# Fitting a nanobody to the helical surface of an ACT domain protein

The surface this nanobody covered is a mostly helical patch on an ACT domain-containing protein from Alphaproteobacteria. Nonpolar side chains lie there among charges of both signs.

Target sequence: MATSNTNTGEAGTPENDGAPPVACFSVLTEADPSAVPRVLEIFALRDLIPSQIHVTRSGGDNVRAPESELTIDVQVSGVGRDASEAIARKLRAIICVHSVLTSERQPHSSL

Starting nanobody: QVQLQESGGGLVQPGGSLRLSCAASGTDLSVTIMGWYRQAPGKERELVASIAADGDTDYAESVEGRFTISRDNVKNTLYLQMNSLKPEDTAMYYCRDYRTRSWGQGTQVTVSS

Folding the sequences together gives this model.
Amino acid sequence: MATSNTNTGEAGTPENDGAPPVACFSVLTEADPSAVPRVLEIFALRDLIPSQIHVTRSGGDNVRAPESELTIDVQVSGVGRDASEAIARKLRAIICVHSVLTSERQPHSSL
Amino acid sequence: QVQLQESGGGLVQPGGSLRLSCAASGTDLSVTIMGWYRQAPGKERELVASIAADGDTDYAESVEGRFTISRDNVKNTLYLQMNSLKPEDTAMYYCRDYRTRSWGQGTQVTVSS
């Protein structure tokens, strides 16, 4: 860390370094070809541009379809708690979605 | 070149209804996401309702159940049916084509007694 004091606040301190929090959505779905487009449409309908989208398919060891799943991780800046809960509600209503986990992370300062 | 023209705004009493229209040219509304936004004086422009090409919709919580977004693909026109209007709905209303990121000129809605 070249400027070792960029994180002068300690854990538990509500210091804001000026960067907006990042809302994180982890969406578990069936491995259905329409799953990724349907999930991303929820964000598009809210005029949101995710900062990161990462999709991982799992269950390849079992070629019989029921164990194949997608994990769709979406990160979006500038989304408040109420908006995040509304988005999660919409995501959970998608038929192929098994679960939605939400979290919030602070961007790291780096040099 | 994309042109969007809103109409249908006006002065209405609380509890009244209005239907806004957004006529589009230079873009095909049937294959894009369209939205209605509004901006009240001193506030940020906010999304009110949106509709995707497949017909899925989304609404701001403050208008859900009272407003209905729809699209006529033959007329290439977007609509916003606004019922049970409240003074808090007073704003300039804009339509937007998400694909080209174009805006309309806006139409004023004023709800007062």

All structures and binding outcomes here were predicted by computer, and none was measured in the lab. Residues are numbered sequentially along each chain, rather than by an antibody scheme.

The patch includes the target's helical residues R38, E41, A44, L45, R46 and K90, along with D47 in a loop. The starting binder met it with its three variable loops (CDRs) and part of its framework. In each step, a script edited the best design so far, called the parent.

## Step 1: A53P and D56Y

In CDR2, A53 had no steady target contact, while D56 rested against the target's E41, putting two negative charges together. The pair of edits was computed to be favorable and was carried forward.

Y56 lay against target R38, P53 still had no steady partner, and the binder's Y98 gained a hydrogen bond to the backbone of target L45. Relief of charge repulsion is a plausible reason, though the proline may also have contributed.

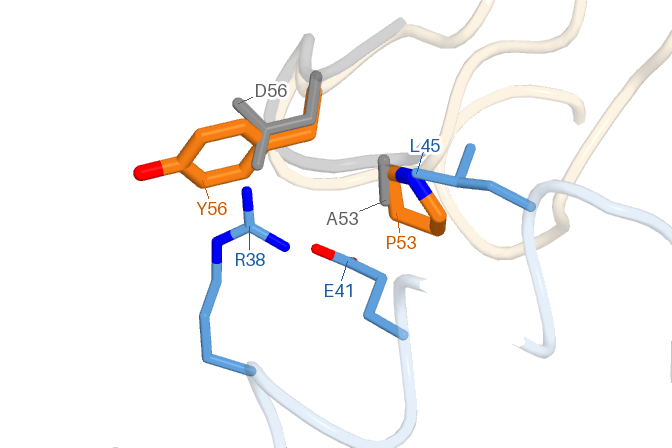
D56Y and A53P, with old side chains in gray, new ones in orange, and target R38, E41 and L45 in blue. Each close-up shows one of several predicted models, with close polar atoms joined by dashes; the description keeps to bonds found in a majority of the models.

## Step 2: I33S, D58Y and R96S

I33 in CDR1 touched target A44. D58 in CDR2 formed salt bridges with target R46 and K90, as R96 in CDR3 did with target D47. The variant was predicted to bind far more weakly.

No reliable pose emerged. Losing complementary charges along with a nonpolar contact probably left too little to hold the binder in place.

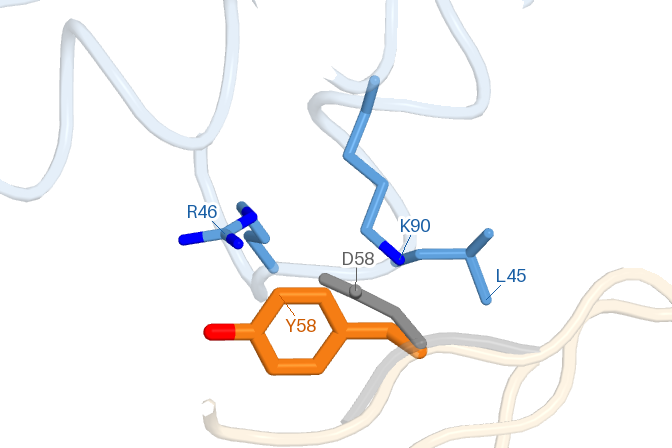
D58Y laid onto the parent's pose, near target L45, R46 and K90.

## Step 3: V31L and Y98F

V31 in CDR1 had no lasting contact. Y98 in CDR3 leaned on target D47 and hydrogen-bonded to the backbone of target L45. Together, the edits were computed to be strongly unfavorable.

The binder could not be placed with confidence, so contacts do not explain why such conservative edits cost so much, or which mattered.

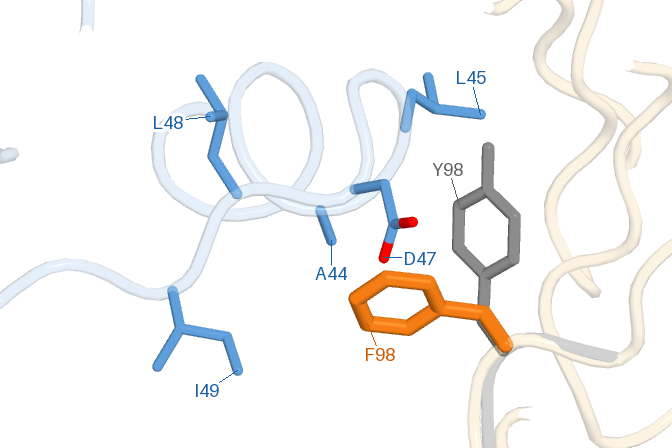
Y98F overlaid on the parent's pose, with target A44, L45 and D47.

## Step 4: A52G and Y56Q

In CDR2, A52 sat against target E41 and L45, and Y56 against target R38. Predicted binding was much weaker than the parent's.

The pose was uncertain. Removing a methyl group and an aromatic ring at once may have left this version of the loop with too little packing surface.

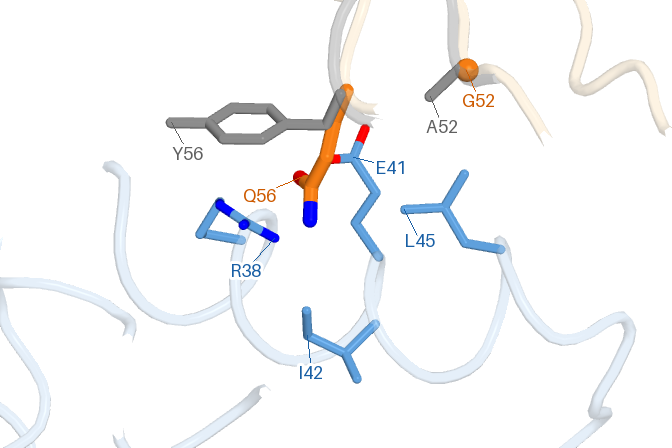
Y56Q and A52G on the parent's pose, beside target R38, E41, I42 and L45.

## Step 5: D58E and Y98D

The binder's D58 paired with target R46 and K90, while its Y98 met target L45 and D47. This combination was computed to be highly unfavorable.

There was no dependable model of the complex. Aspartate at 98 would bring a negative charge near target D47, and the longer glutamate at 58 might fit the salt bridges poorly.

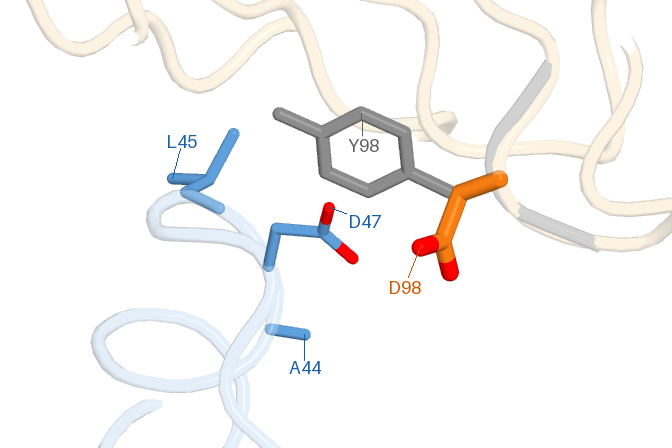
Y98D superimposed on the parent's pose, near target A44, L45 and D47.

## Step 6: Y56H and D58Q

These CDR2 edits replaced the tyrosine touching target R38 and the aspartate bridging to target R46 and K90. The result was predicted to bind far more weakly.

Its placement remained unresolved. Glutamine can form hydrogen bonds but not salt bridges, and histidine offers a smaller ring, so either edit could have hurt.

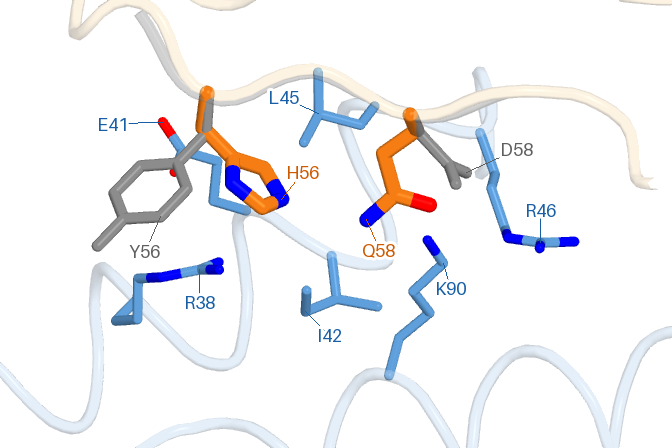
D58Q and Y56H laid over the parent's pose, with target R38, E41, R46 and K90.

## Step 7: S50L, D54Y and Y98N

S50 in CDR2 touched target L45 and hydrogen-bonded to its backbone. The binder's D54 lay near the like charge of target E41, and its Y98 contacted target L45 and D47. The trio was computed to be very unfavorable.

No trustworthy pose was found. Leucine at 50 cannot supply serine's side-chain hydrogen bond and may have been too bulky, though its effect was not isolated.

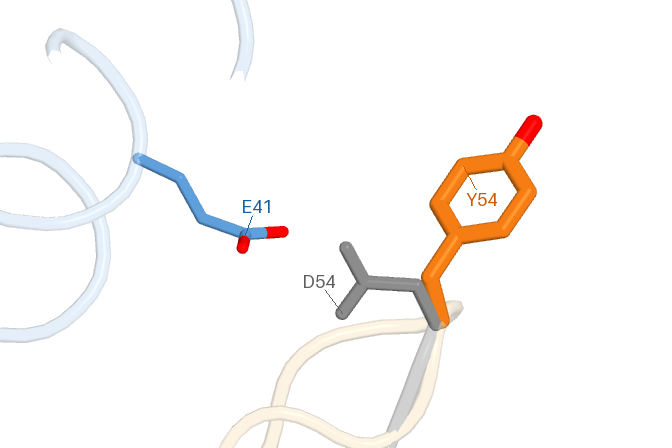
D54Y placed on the parent's pose, next to target E41.

## Step 8: D28I, D54S and Y98F

D28 in CDR1 had no steady contact, D54 in CDR2 faced target E41, and Y98 in CDR3 engaged target L45 and D47. Predicted to bind more tightly, this variant became the parent.

S54 hydrogen-bonded to target E41, which the binder's Y56 now touched too. F98 lost the backbone hydrogen bond but stayed against target D47, and I28 made no steady contact. Turning a repulsion into a hydrogen bond is the likeliest explanation, although the edits came together. Since Y98F was tolerated here, the loss in step 3 may have come from V31L or from that pairing.

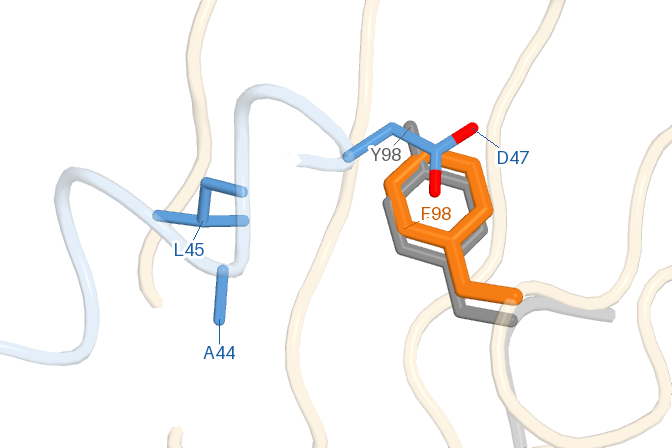
Y98F beside target A44, L45 and D47.

## Step 9: S50I and R96Y

The binder's S50 bonded to the backbone of target L45, and its R96 paired with target D47. Replacing both was computed to be strongly unfavorable.

The complex had no convincing arrangement. Isoleucine lacks the hydroxyl and tyrosine the positive charge, so both polar links were presumably lost.

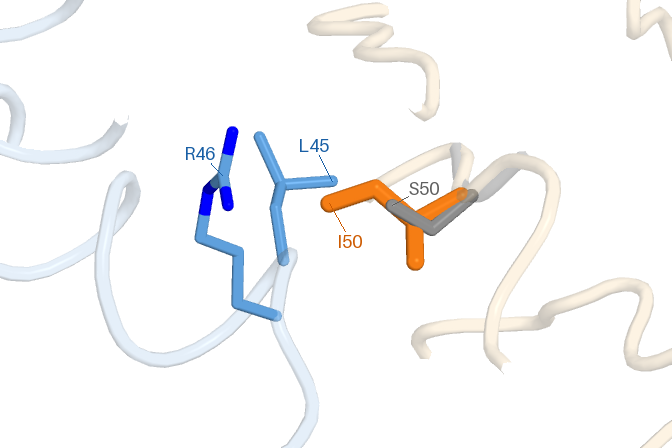
S50I overlaid on the parent's pose, by target L45 and R46.

## Step 10: I33N and S50G

In the parent, I33 rested on target A44 and S50 on target L45. The edited binder was predicted to bind much more weakly.

N33 only grazed target A44 and L45, and G50 scarcely reached the latter. The binder gained packing from framework Y37 to target D47 and from D58 to target K90, apparently too little to offset the looser fit on the helix.

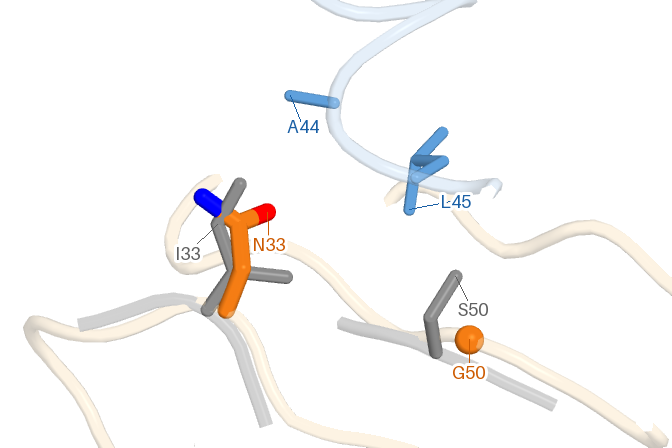
I33N and S50G facing target A44 and L45.

## Step 11: S50K, Y56F and Y59G

Within CDR2, S50 held target L45, Y56 lay against target R38 and E41, and Y59 just brushed target R46 and K90. Predicted binding weakened sharply.

No pose could be trusted. Lysine may have crowded the serine's site, while glycine at 59 could have loosened the binder's backbone.

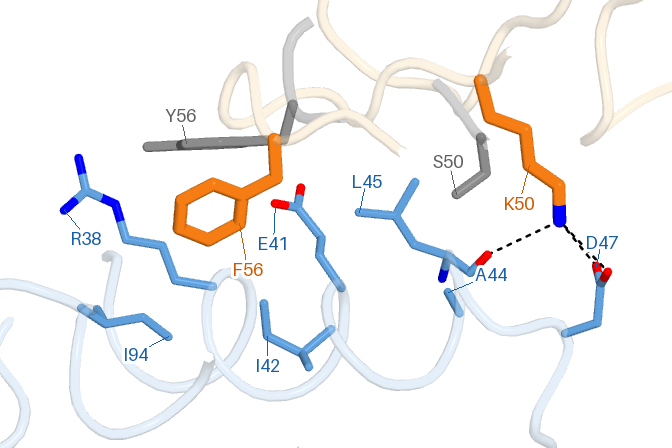
Y56F and S50K with target R38, E41, L45 and D47.

## Step 12: I33Y and D58A

The binder's I33 touched target A44. Its D58 lay against target L45 and R46 and formed salt bridges with target R46 and K90. These edits were computed to be very unfavorable.

Y33 hydrogen-bonded to target E41 and spread across target E41, A44 and L45. However, A58 kept only the L45 contact, and the binder's Y56 came away from E41. The lost salt bridges probably outweighed what the new ring added.

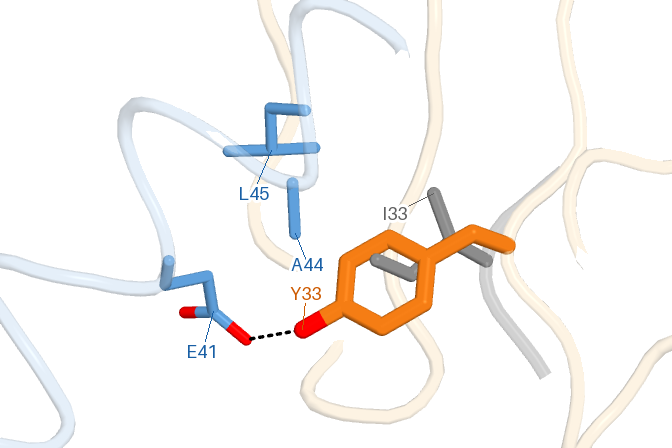
I33Y alongside target E41, A44 and L45.

## Step 13: Y56D and F98Y

Both edits restored starting residues, where Y56 had touched target R38 and E41 and F98 had touched target D47. The variant was predicted to bind more weakly.

Y98 regained its hydrogen bond to the backbone of target L45 and lay against both L45 and D47. D56 lost target R38 and again put a negative charge by target E41, which likely cost more than the hydroxyl returned.

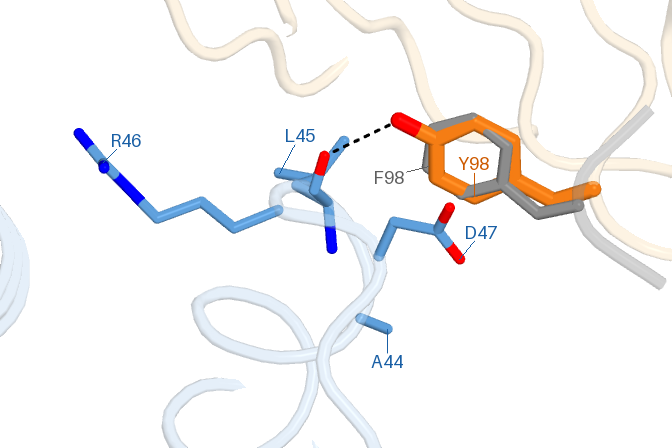
F98Y near target A44, L45, R46 and D47.

## Step 14: A52G and S54L

In CDR2, A52 contacted target E41 and L45, and S54 hydrogen-bonded to the same E41. The edits were computed to be favorable, and both were kept in the new parent.

L54 lay across target P37, R38 and E41 and made a backbone hydrogen bond to E41, while G52 hardly touched the target. The binder's Y56 gained its own backbone bond to E41 and a contact with target I42, and its I33 reached target L45. Salt bridges were lost from binder D58 and E64 to target K90, and from binder E61 to target R89.

Glycine may have let the loop settle closer while leucine added nonpolar surface. A52G had also appeared in step 4, so its value probably depended on its neighbors.

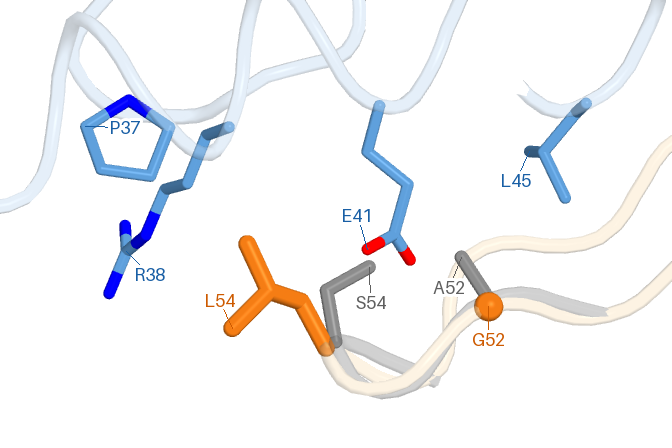
S54L and A52G, with the old binder laid onto the new pose beside target P37, R38, E41 and L45.

## Step 15: S50W and Y59F

The binder's S50 still bonded to the backbone of target L45, while its Y59 had no steady contact. This variant was predicted to bind far more weakly.

It had no reliable placement. Tryptophan was probably too large for a site that suited serine.

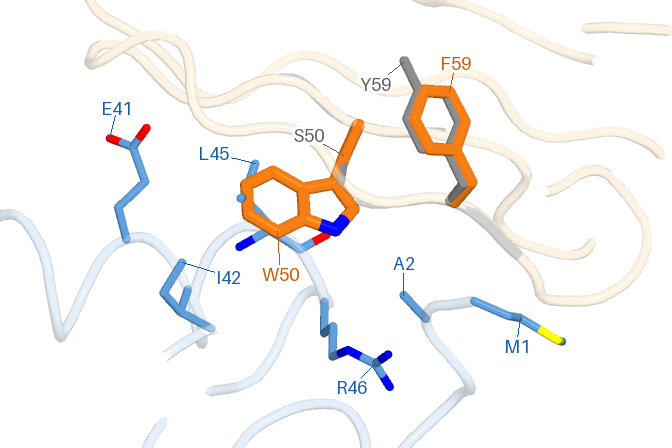
S50W and Y59F on the parent's pose, with target E41, I42, L45 and R46.

## Step 16: I33L, G52Q and R96F

In the parent, I33 covered target E41, A44 and L45, G52 skimmed target E41 and L45, and R96 paired with target D47. The combination was computed to be highly unfavorable.

The pose was again in doubt. Phenylalanine cannot keep the salt bridge, and glutamine may have crowded CDR2 against the helix.

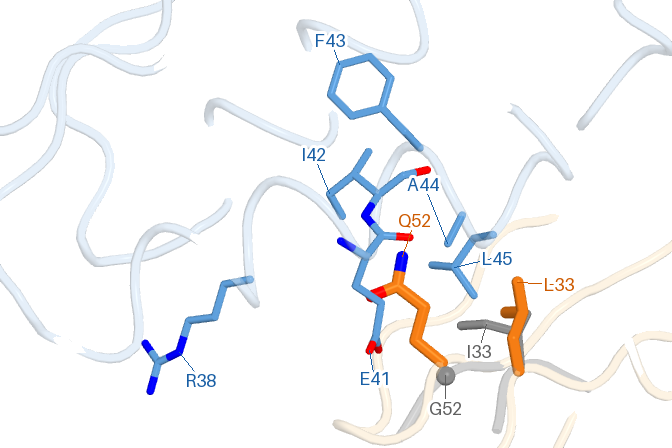
I33L and G52Q superimposed on the parent's pose, near target E41, A44 and L45.

## Step 17: S50G and Y56Q

The binder's S50 held target L45. Its Y56 touched target R38, E41, I42 and I94, with a backbone hydrogen bond to E41. Binding was predicted to be weaker, and the parent stood.

G50 made only glancing contact with target L45. Q56 hydrogen-bonded to target E41 and the backbone of target R38, and lay against R38 and I42, but no longer reached I94. These bonds apparently did not make up for losing the ring and the serine hydroxyl.

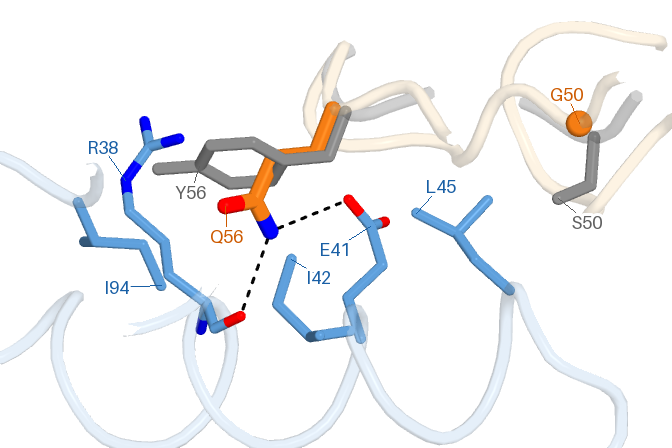
Y56Q and S50G among target R38, E41, I42, L45 and I94.

## The resulting design

The best design came from step 14 and was predicted to bind far more tightly than the start, with a confidently modelled interface. Relative to the start, it carried D28I, A52G, A53P, D54L, D56Y and Y98F.

Final sequence: QVQLQESGGGLVQPGGSLRLSCAASGTILSVTIMGWYRQAPGKERELVASIGPLGYTDYAESVEGRFTISRDNVKNTLYLQMNSLKPEDTAMYYCRDFRTRSWGQGTQVTVSS

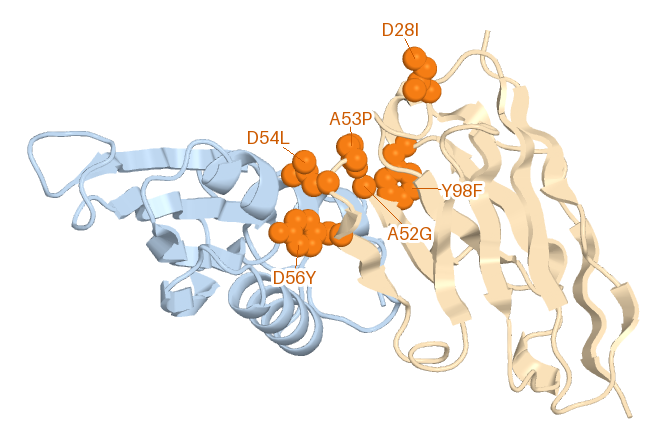
The whole final complex, with the target pale blue, the binder pale orange, and side chains that differ from the start as orange spheres.

## What this target wants from a binder

The predictions favored an uncharged CDR2 tip with ample packing surface. The binder's L54 and Y56, alongside a small residue at 52, covered target P37, R38, E41, I42 and I94, while the backbone from 54 to 56 hydrogen-bonded to E41. Designs with aspartate at 54 or 56 were improved by sets of edits that removed it.

Elsewhere, the predictions favored complementary charge: binder D58 opposite target R46, and binder R96 opposite target D47. Around target A44 and L45, they favored a nonpolar I33 and a small, hydrogen-bonding S50. An aromatic ring at binder position 98 suited target D47, with the hydroxyl apparently optional, and framework L47 rested on target R46.

The edits to avoid, by these predictions, are those that put acids near target E41, disturb the salt bridges at binder positions 58 and 96, or swap S50 for glycine or something bulky. Because every step combined edits, these preferences for single positions remain inferences.